The starting design is a 75-residue helical minibinder that lays its third helix against a nucleotidyltransferase domain protein from Betaproteobacteria. The structures and binding effects described here are all computed, with no experimental measurements behind them.

Target sequence: MAWIDEAALCLTGKLPEGSRLIVFGSQARGDARLDSDVDLLVIEPEVSNRFAEMARISTLLGQKLIPADVVVLSAAAFERQKSIINTLAWRADREGSLHEFAA

Starting design: SPYARAQAALVEYVRDLVRESERRAREKRDSKEGRRRLAESILAALEGVRKEFPEDPDAGYILVARGFRIVAALQ

Predicted starting complex, target first:
């Protein structure tokens, strides 16, 4: 099972409904083994405290020994920022792989 | 500017703590108490980043993400 499937399984039921995961960075380019860095963009419908949510998700994944650098954006922030060249959202939208949660 | 220099110094401090965590794990010289203290230091540094750059949508958050991953691994 790919690490992204393990991460998605770990987070099933732990994120607000409508959340999306985008694999970004070295994982999106397929060279994560060489560099060990993993970028996971979590897009949630609304985010009241971005730092707290990043900490919460990192803790959940860490409990399952899934090594992921997690960044959180609200859906509104993602939509706005993906139109601005070279932002994290712009790169994730162009280079990332969207992962839908299993039903 | 003085603000830009403070930001750079805080980022460098967080980076140094992350590197120290990785070094201890690689050299197998981490202890439960040592991991707890290092996690606390990283969390304190990340709070400083939050206070100075609360709405930064960009690359600064990649370092913050790295810090939280390391803290989670230290637990």
């Amino acid at each position: 099972m790919a690490w992204i499937d393990e991460a998605a399984l770990c987070l099933t039921g732990k994120l607000p409904e409508g959340s999306r995961l985008i694999v970004f960075g070295s994982q999106a380019r397929g060279d994560a083994r060489l560099d060990s860095d993993v970028d996971l963009l979590v897009i949630e419908p609304e985010v009241s405290n971005r730092f707290a949510e990043m900490a919460r998700i990192s803790t959940l994944l860490g409990q399952k020994l899934i090594p992921a650098d997690v960044v959180v954006l609200s859906a509104a922030a993602f939509e706005r920022q993906k139109s601005i060249i070279n932002t994290l959202a712009w790169r994730a939208d162009r280079e990332g792989s969207l992962h839908e949660f299993a039903a | 500017s003085p603000y830009a220099r403070a930001q750079a110094a805080l980022v460098e401090y967080v980076r140094d703590l992350v590197r120290e965590s990785e070094r201890r794990a690689r050299e197998k010289r981490d202890s439960k108490e040592g991991r707890r203290r290092l996690a606390e230091s990283i969390l304190a540094a990340l709070e400083g980043v939050r206070k100075e750059f609360p709405e930064d949508p960009d690359a600064g958050y990649i370092l913050v993400a790295r810090g939280f991953r390391i803290v989670a691994a230290l637990q």

Binder Y61, V64 and F68 gather around F51 and M54 on a target helix, and binder R50 reaches the same phenylalanine from helix 2. Nearby, binder A65 rests against target D69 and V70, while binder R66 and R69 form salt bridges with that aspartate.

Each trial makes substitutions in the parent sequence, the best binder so far, and is compared with it.

## Trial 1: Y61Q + A72T

What happens when helix 3 takes two polar substitutions, Y61Q + A72T?

Result: The pair is predicted to diminish binding sharply. Binder Y61 lies against target R50, F51 and M54, whereas binder A72 only grazes target S58, T59 and G62. Losing the ring's nonpolar surface may hurt, but the variant cannot be placed reliably, and neither substitution is tested alone.

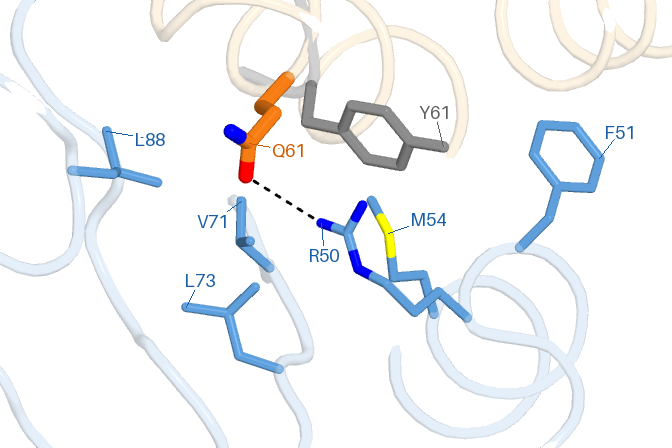
Y61Q, with the old side chain gray, the new one orange, and target R50, F51, M54, V71, L73 and L88 blue. Each close-up shows one of several predicted models, with close polar atoms joined by dashes; only those that persist from model to model count as bonds in the text.

## Trial 2: R50M + A72L

How does the more hydrophobic pair R50M + A72L fare?

Result: Predicted binding diminishes. Methionine replaces the helix 2 arginine that leans on target F51, and leucine adds bulk at the interface's edge. With no dependable model of the complex, the cause stays open.

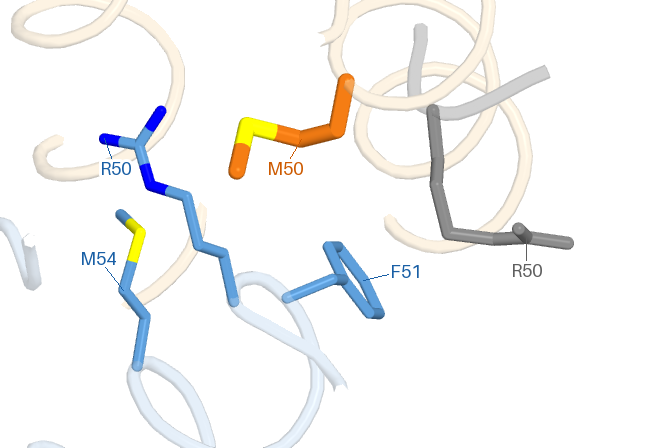
Binder R50M beside target R50, F51 and M54.

## Trial 3: A65V

What does A65V do in the middle of helix 3?

Result: It is predicted to diminish binding. The alanine sits against target D69 and V70, where a branched valine may be too bulky, though the variant's position is uncertain.

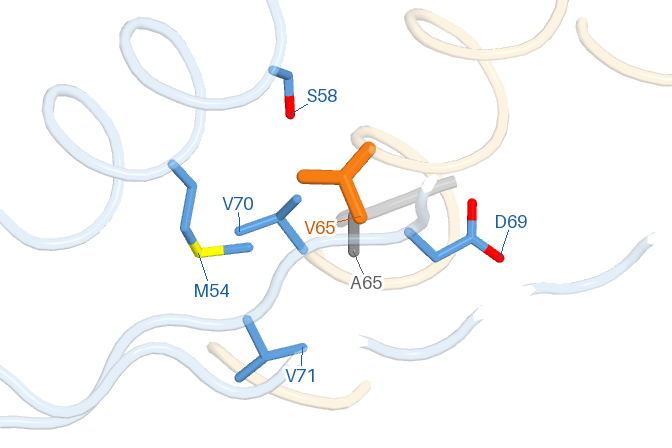
A65V overlaid on the parent's pose, with target M54, S58, D69, V70 and V71.

## Trial 4: R69E

What follows from reversing a helix 3 charge with R69E?

Result: Expected binding diminishes greatly. The arginine touches target P67 and A68 and pairs with target D69. No trustworthy pose emerges for glutamate, but repulsion between like charges is a plausible explanation.

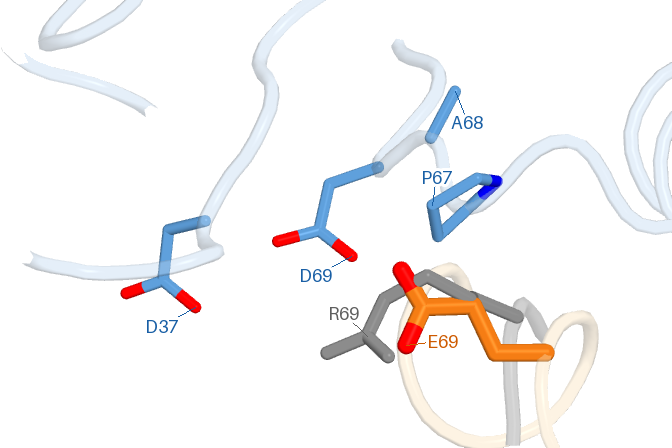
R69E overlaid on the parent's pose, with target D37, P67, A68 and D69.

## Trial 5: D56P

How does D56P play out in the loop before helix 3?

Result: This substitution is predicted to boost binding. The aspartate only brushes target R50, while proline settles against target F51. Its nonpolar ring suits an aromatic neighbor and may also steady the loop. D56P joins the parent sequence.

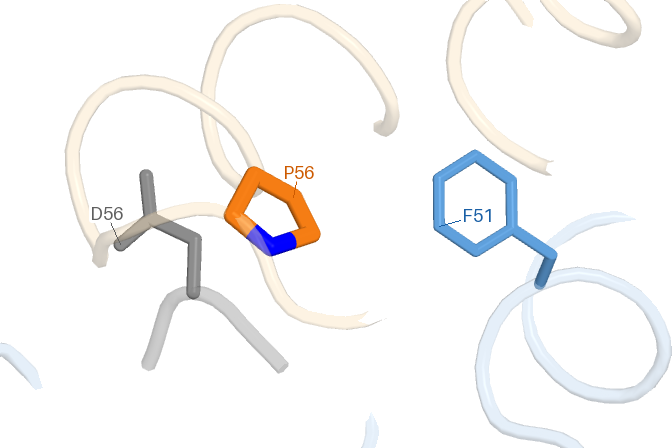
D56P beside target F51.

## Trial 6: Y61I

What if Y61I swaps an aromatic side chain on helix 3 for an aliphatic one?

Result: Predicted binding gets a boost. Isoleucine still meets target R50 and M54 but trades target F51 for V71, on a strand. Binder E55 gains a salt bridge to target R50, while binder R66 loses its packing against target D69. A compact hydrophobic residue may simply fit better here. Y61I is carried forward alongside D56P.

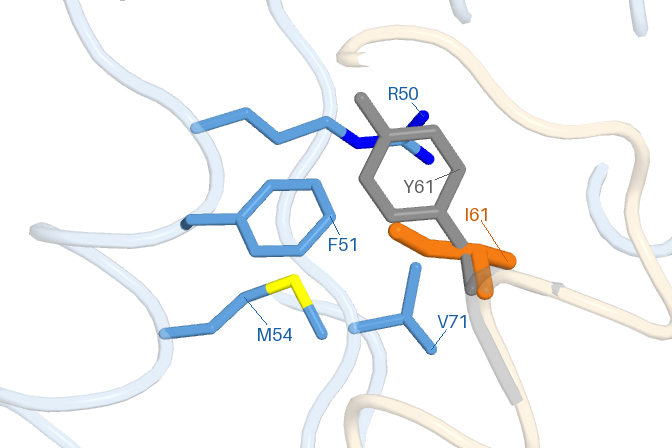
Y61I among target R50, F51, M54 and V71.

## Trial 7: R69F

How does an aromatic ring compare with arginine in R69F?

Result: The swap is predicted to diminish binding. Phenylalanine still touches target P67 but gives up target A68 and D69, salt bridge included. Binder A65 also loses contact with target V70. The ring apparently replaces only part of what arginine provides.

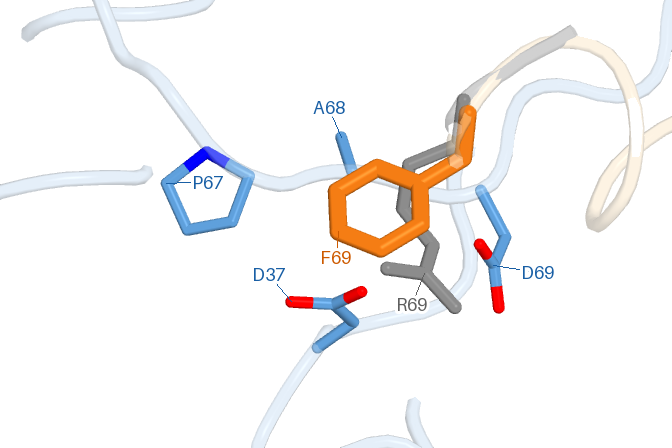
R69F with target D37, P67, A68 and D69.

## Trial 8: P54F

What does P54F do in the loop after helix 2?

Result: Modelled binding diminishes steeply. Phenylalanine presses on target F51, which the proline hardly reaches, and binder R66 regains packing with target D69. However, binder R50 and P56 both lose target F51, suggesting that the new ring displaces more useful partners.

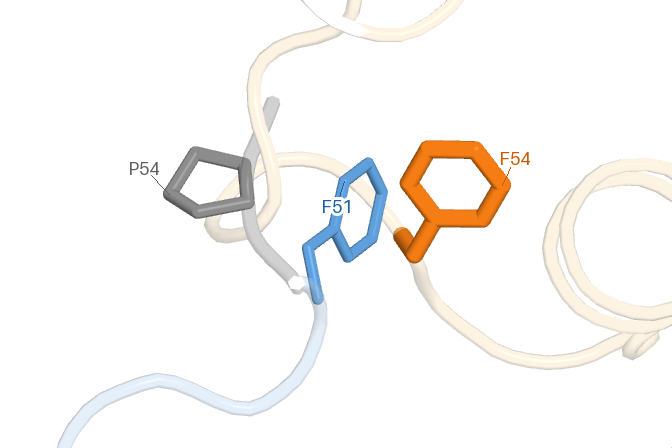
P54F and target F51, with the parent overlaid on the new pose.

## Trial 9: R69V

What comes of shortening the helix 3 arginine through R69V?

Result: Valine is predicted to diminish binding strongly. It lacks the charge that pairs with target D69 and may be too short to cover target P67 and A68. The modelled complex is too uncertain to confirm this.

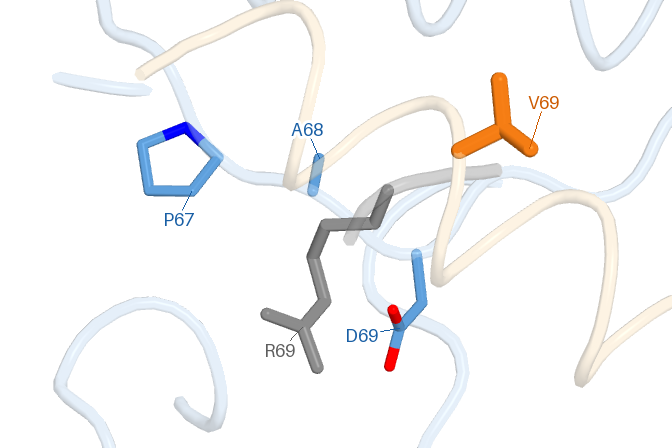
R69V overlaid on the parent's pose, with target P67, A68 and D69.

## Trial 10: V49L

Does the conservative substitution V49L on helix 2 make a difference?

Result: It diminishes predicted binding. Both side chains lie against target F51, and binder R66 adds packing with target D69, so the contacts do not explain the decline.

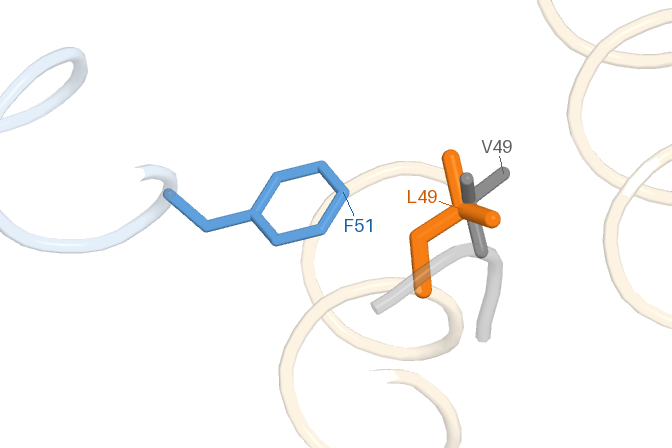
V49L beside target F51.

## Trial 11: V64I + R69K

What is the effect of two like-for-like substitutions on helix 3, V64I + R69K?

Result: Predicted binding is essentially unchanged. Isoleucine keeps valine's contacts with target F51 and M54. Lysine keeps arginine's with target P67, A68 and D69, including the salt bridge. Binder R66 gains packing with target D69, while binder E55 loses its bridge to target R50. Preserving the chemistry seems to be tolerated, although opposing effects could cancel. The parent sequence stays as it is.

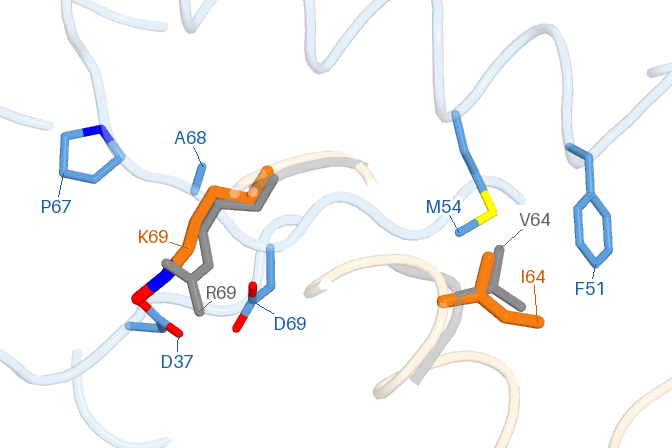
V64I + R69K with target D37, F51, M54, P67, A68 and D69.

## Trial 12: F68W

How does the interface respond to a larger helix 3 ring, F68W?

Result: Tryptophan is predicted to diminish binding severely. Phenylalanine spans target F51, M54 and A55, whereas tryptophan retains only A55. Binder R66 gains packing with target D69, but binder E55 loses its bridge to target R50, and binder D58 loses its hydrogen bond and packing with target L88. These distant changes suggest that the extra bulk shifts the binder.

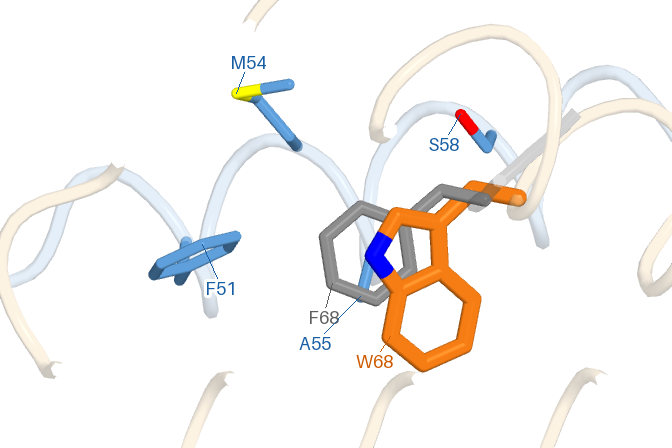
F68W with target F51, M54, A55 and S58.

## Trial 13: P56K

What happens when P56K puts a flexible, charged residue in the loop?

Result: Computed binding diminishes by a wide margin. Proline rests on target F51, while lysine finds no lasting partner. Binder V49 and R50 also leave that ring, as binder L46 moves onto it and binder P57 meets target N86 and T87. The proline may help hold this region in place.

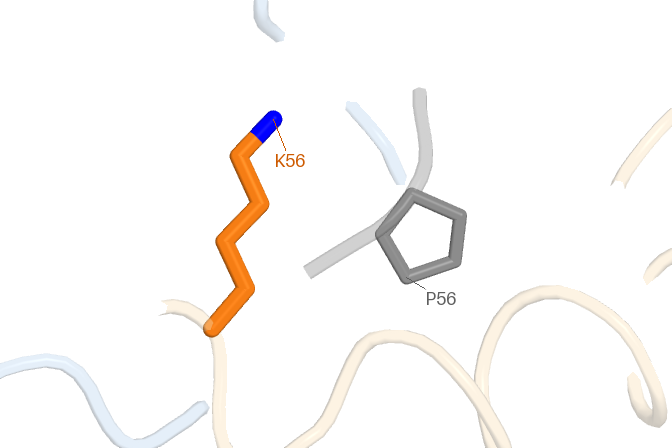
P56K with the parent overlaid on the new pose and no target residue near enough to draw.

## Trial 14: P56V + D58E

What does P56V + D58E do where the loop enters helix 3?

Result: Together they are predicted to diminish binding greatly. Valine keeps proline's contact with target F51. Glutamate pairs with target R50, abandoning the aspartate's packing and backbone hydrogen bond at target L88.

Elsewhere, binder V49, E55 and V64 lose target F51, R50 and M54, respectively. Binder A65 and R69 gain hydrogen bonds to target S58 and A68, and binder A72 meets target T59. The interface appears to rearrange, but neither substitution can be blamed alone.

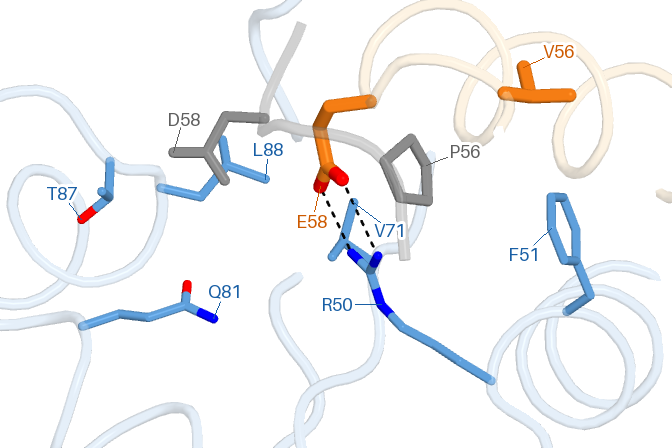
P56V + D58E with target R50, F51, V71, Q81, T87 and L88.

## Trial 15: A65W

What if A65W places a large aromatic group midway along helix 3?

Result: Predicted binding diminishes drastically. The variant has no reliable placement, but crowding where alanine meets target D69 and V70 would fit both this outcome and that of A65V.

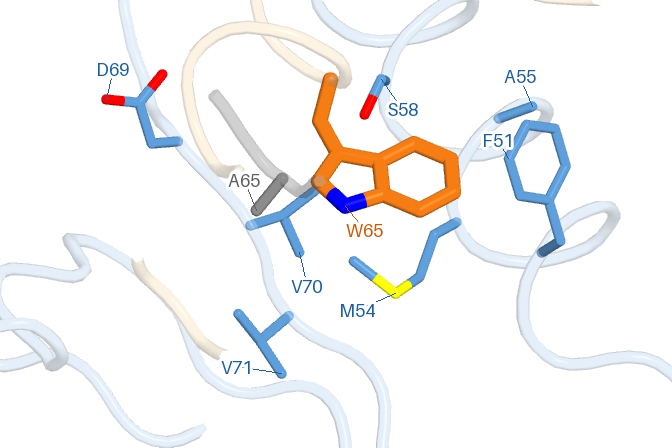
A65W with target F51, M54, A55, S58, D69, V70 and V71.

## Trial 16: R69L

How does leucine serve opposite the target loop in R69L?

Result: It is expected to diminish binding sharply. Leucine cannot reproduce arginine's salt bridge to target D69, and its own contacts are uncertain. Every replacement tried here without a positive charge fares worse, suggesting that the charge matters.

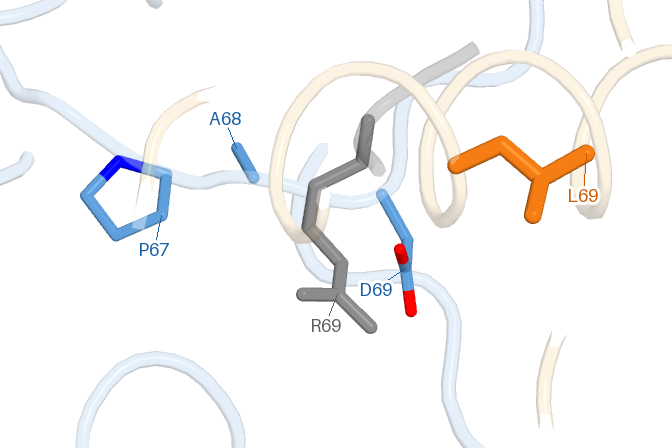
R69L overlaid on the parent's pose, with target P67, A68 and D69.

## Trial 17: V14L + I62L

What do leucines in helices 1 and 3, V14L + I62L, change?

Result: The pair is predicted to boost binding strongly. Binder I62 touches target V38, whereas L62 lies against target L88, and binder R66 regains packing with target D69. Binder position 14 makes no persistent target contact before or after, though it could act through the fold. A better hydrophobic fit at target L88 is plausible, but the credit belongs to the pair. Both substitutions are kept.

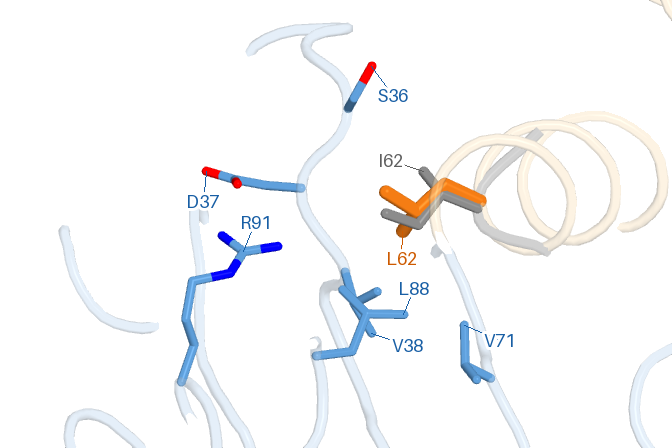
I62L with target S36, D37, V38, V71, L88 and R91.

## The best design

The best design overall carries V14L + D56P + Y61I + I62L and is predicted to bind far better than the start, with a confidently modelled interface.

Final sequence: SPYARAQAALVEYLRDLVRESERRAREKRDSKEGRRRLAESILAALEGVRKEFPEPPDAGILLVARGFRIVAALQ

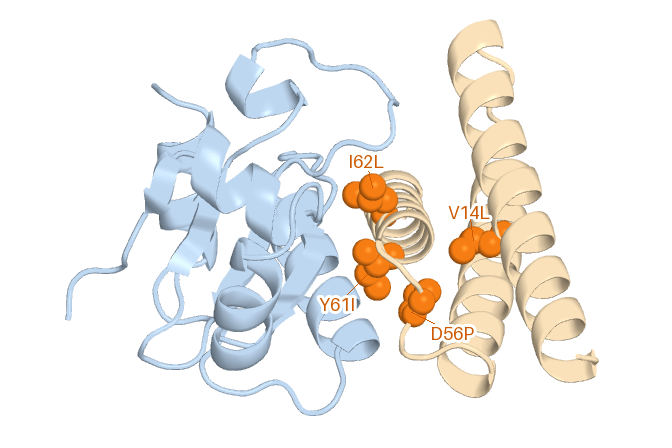
The whole final complex, with the target pale blue, the binder pale orange, and side chains that differ from the start as orange spheres.

## What this target wants

The predictions favor a closely fitted, largely nonpolar surface around target F51 and M54. Binder V49, R50, P56, V64 and F68 surround the phenylalanine, while binder I61 spans target R50, M54 and V71. Among the residues tried, the binder does best with proline at 56, isoleucine at 61 and phenylalanine at 68.

Opposite target D69, the predictions favor a small alanine at binder position 65, with positive charge nearby from binder R66 and R69. Lysine at 69 is tolerated alongside V64I. The favored design also pairs binder E55 with target R50 and meets target L88 through binder D58 and L62, the latter tested only with V14L.

The models argue against removing the positive charge at binder position 69, replacing the loop prolines at 54 and 56, or adding bulk at 49, 65 and 68. A larger side chain can touch the target and still diminish predicted binding, so check what its neighbors give up.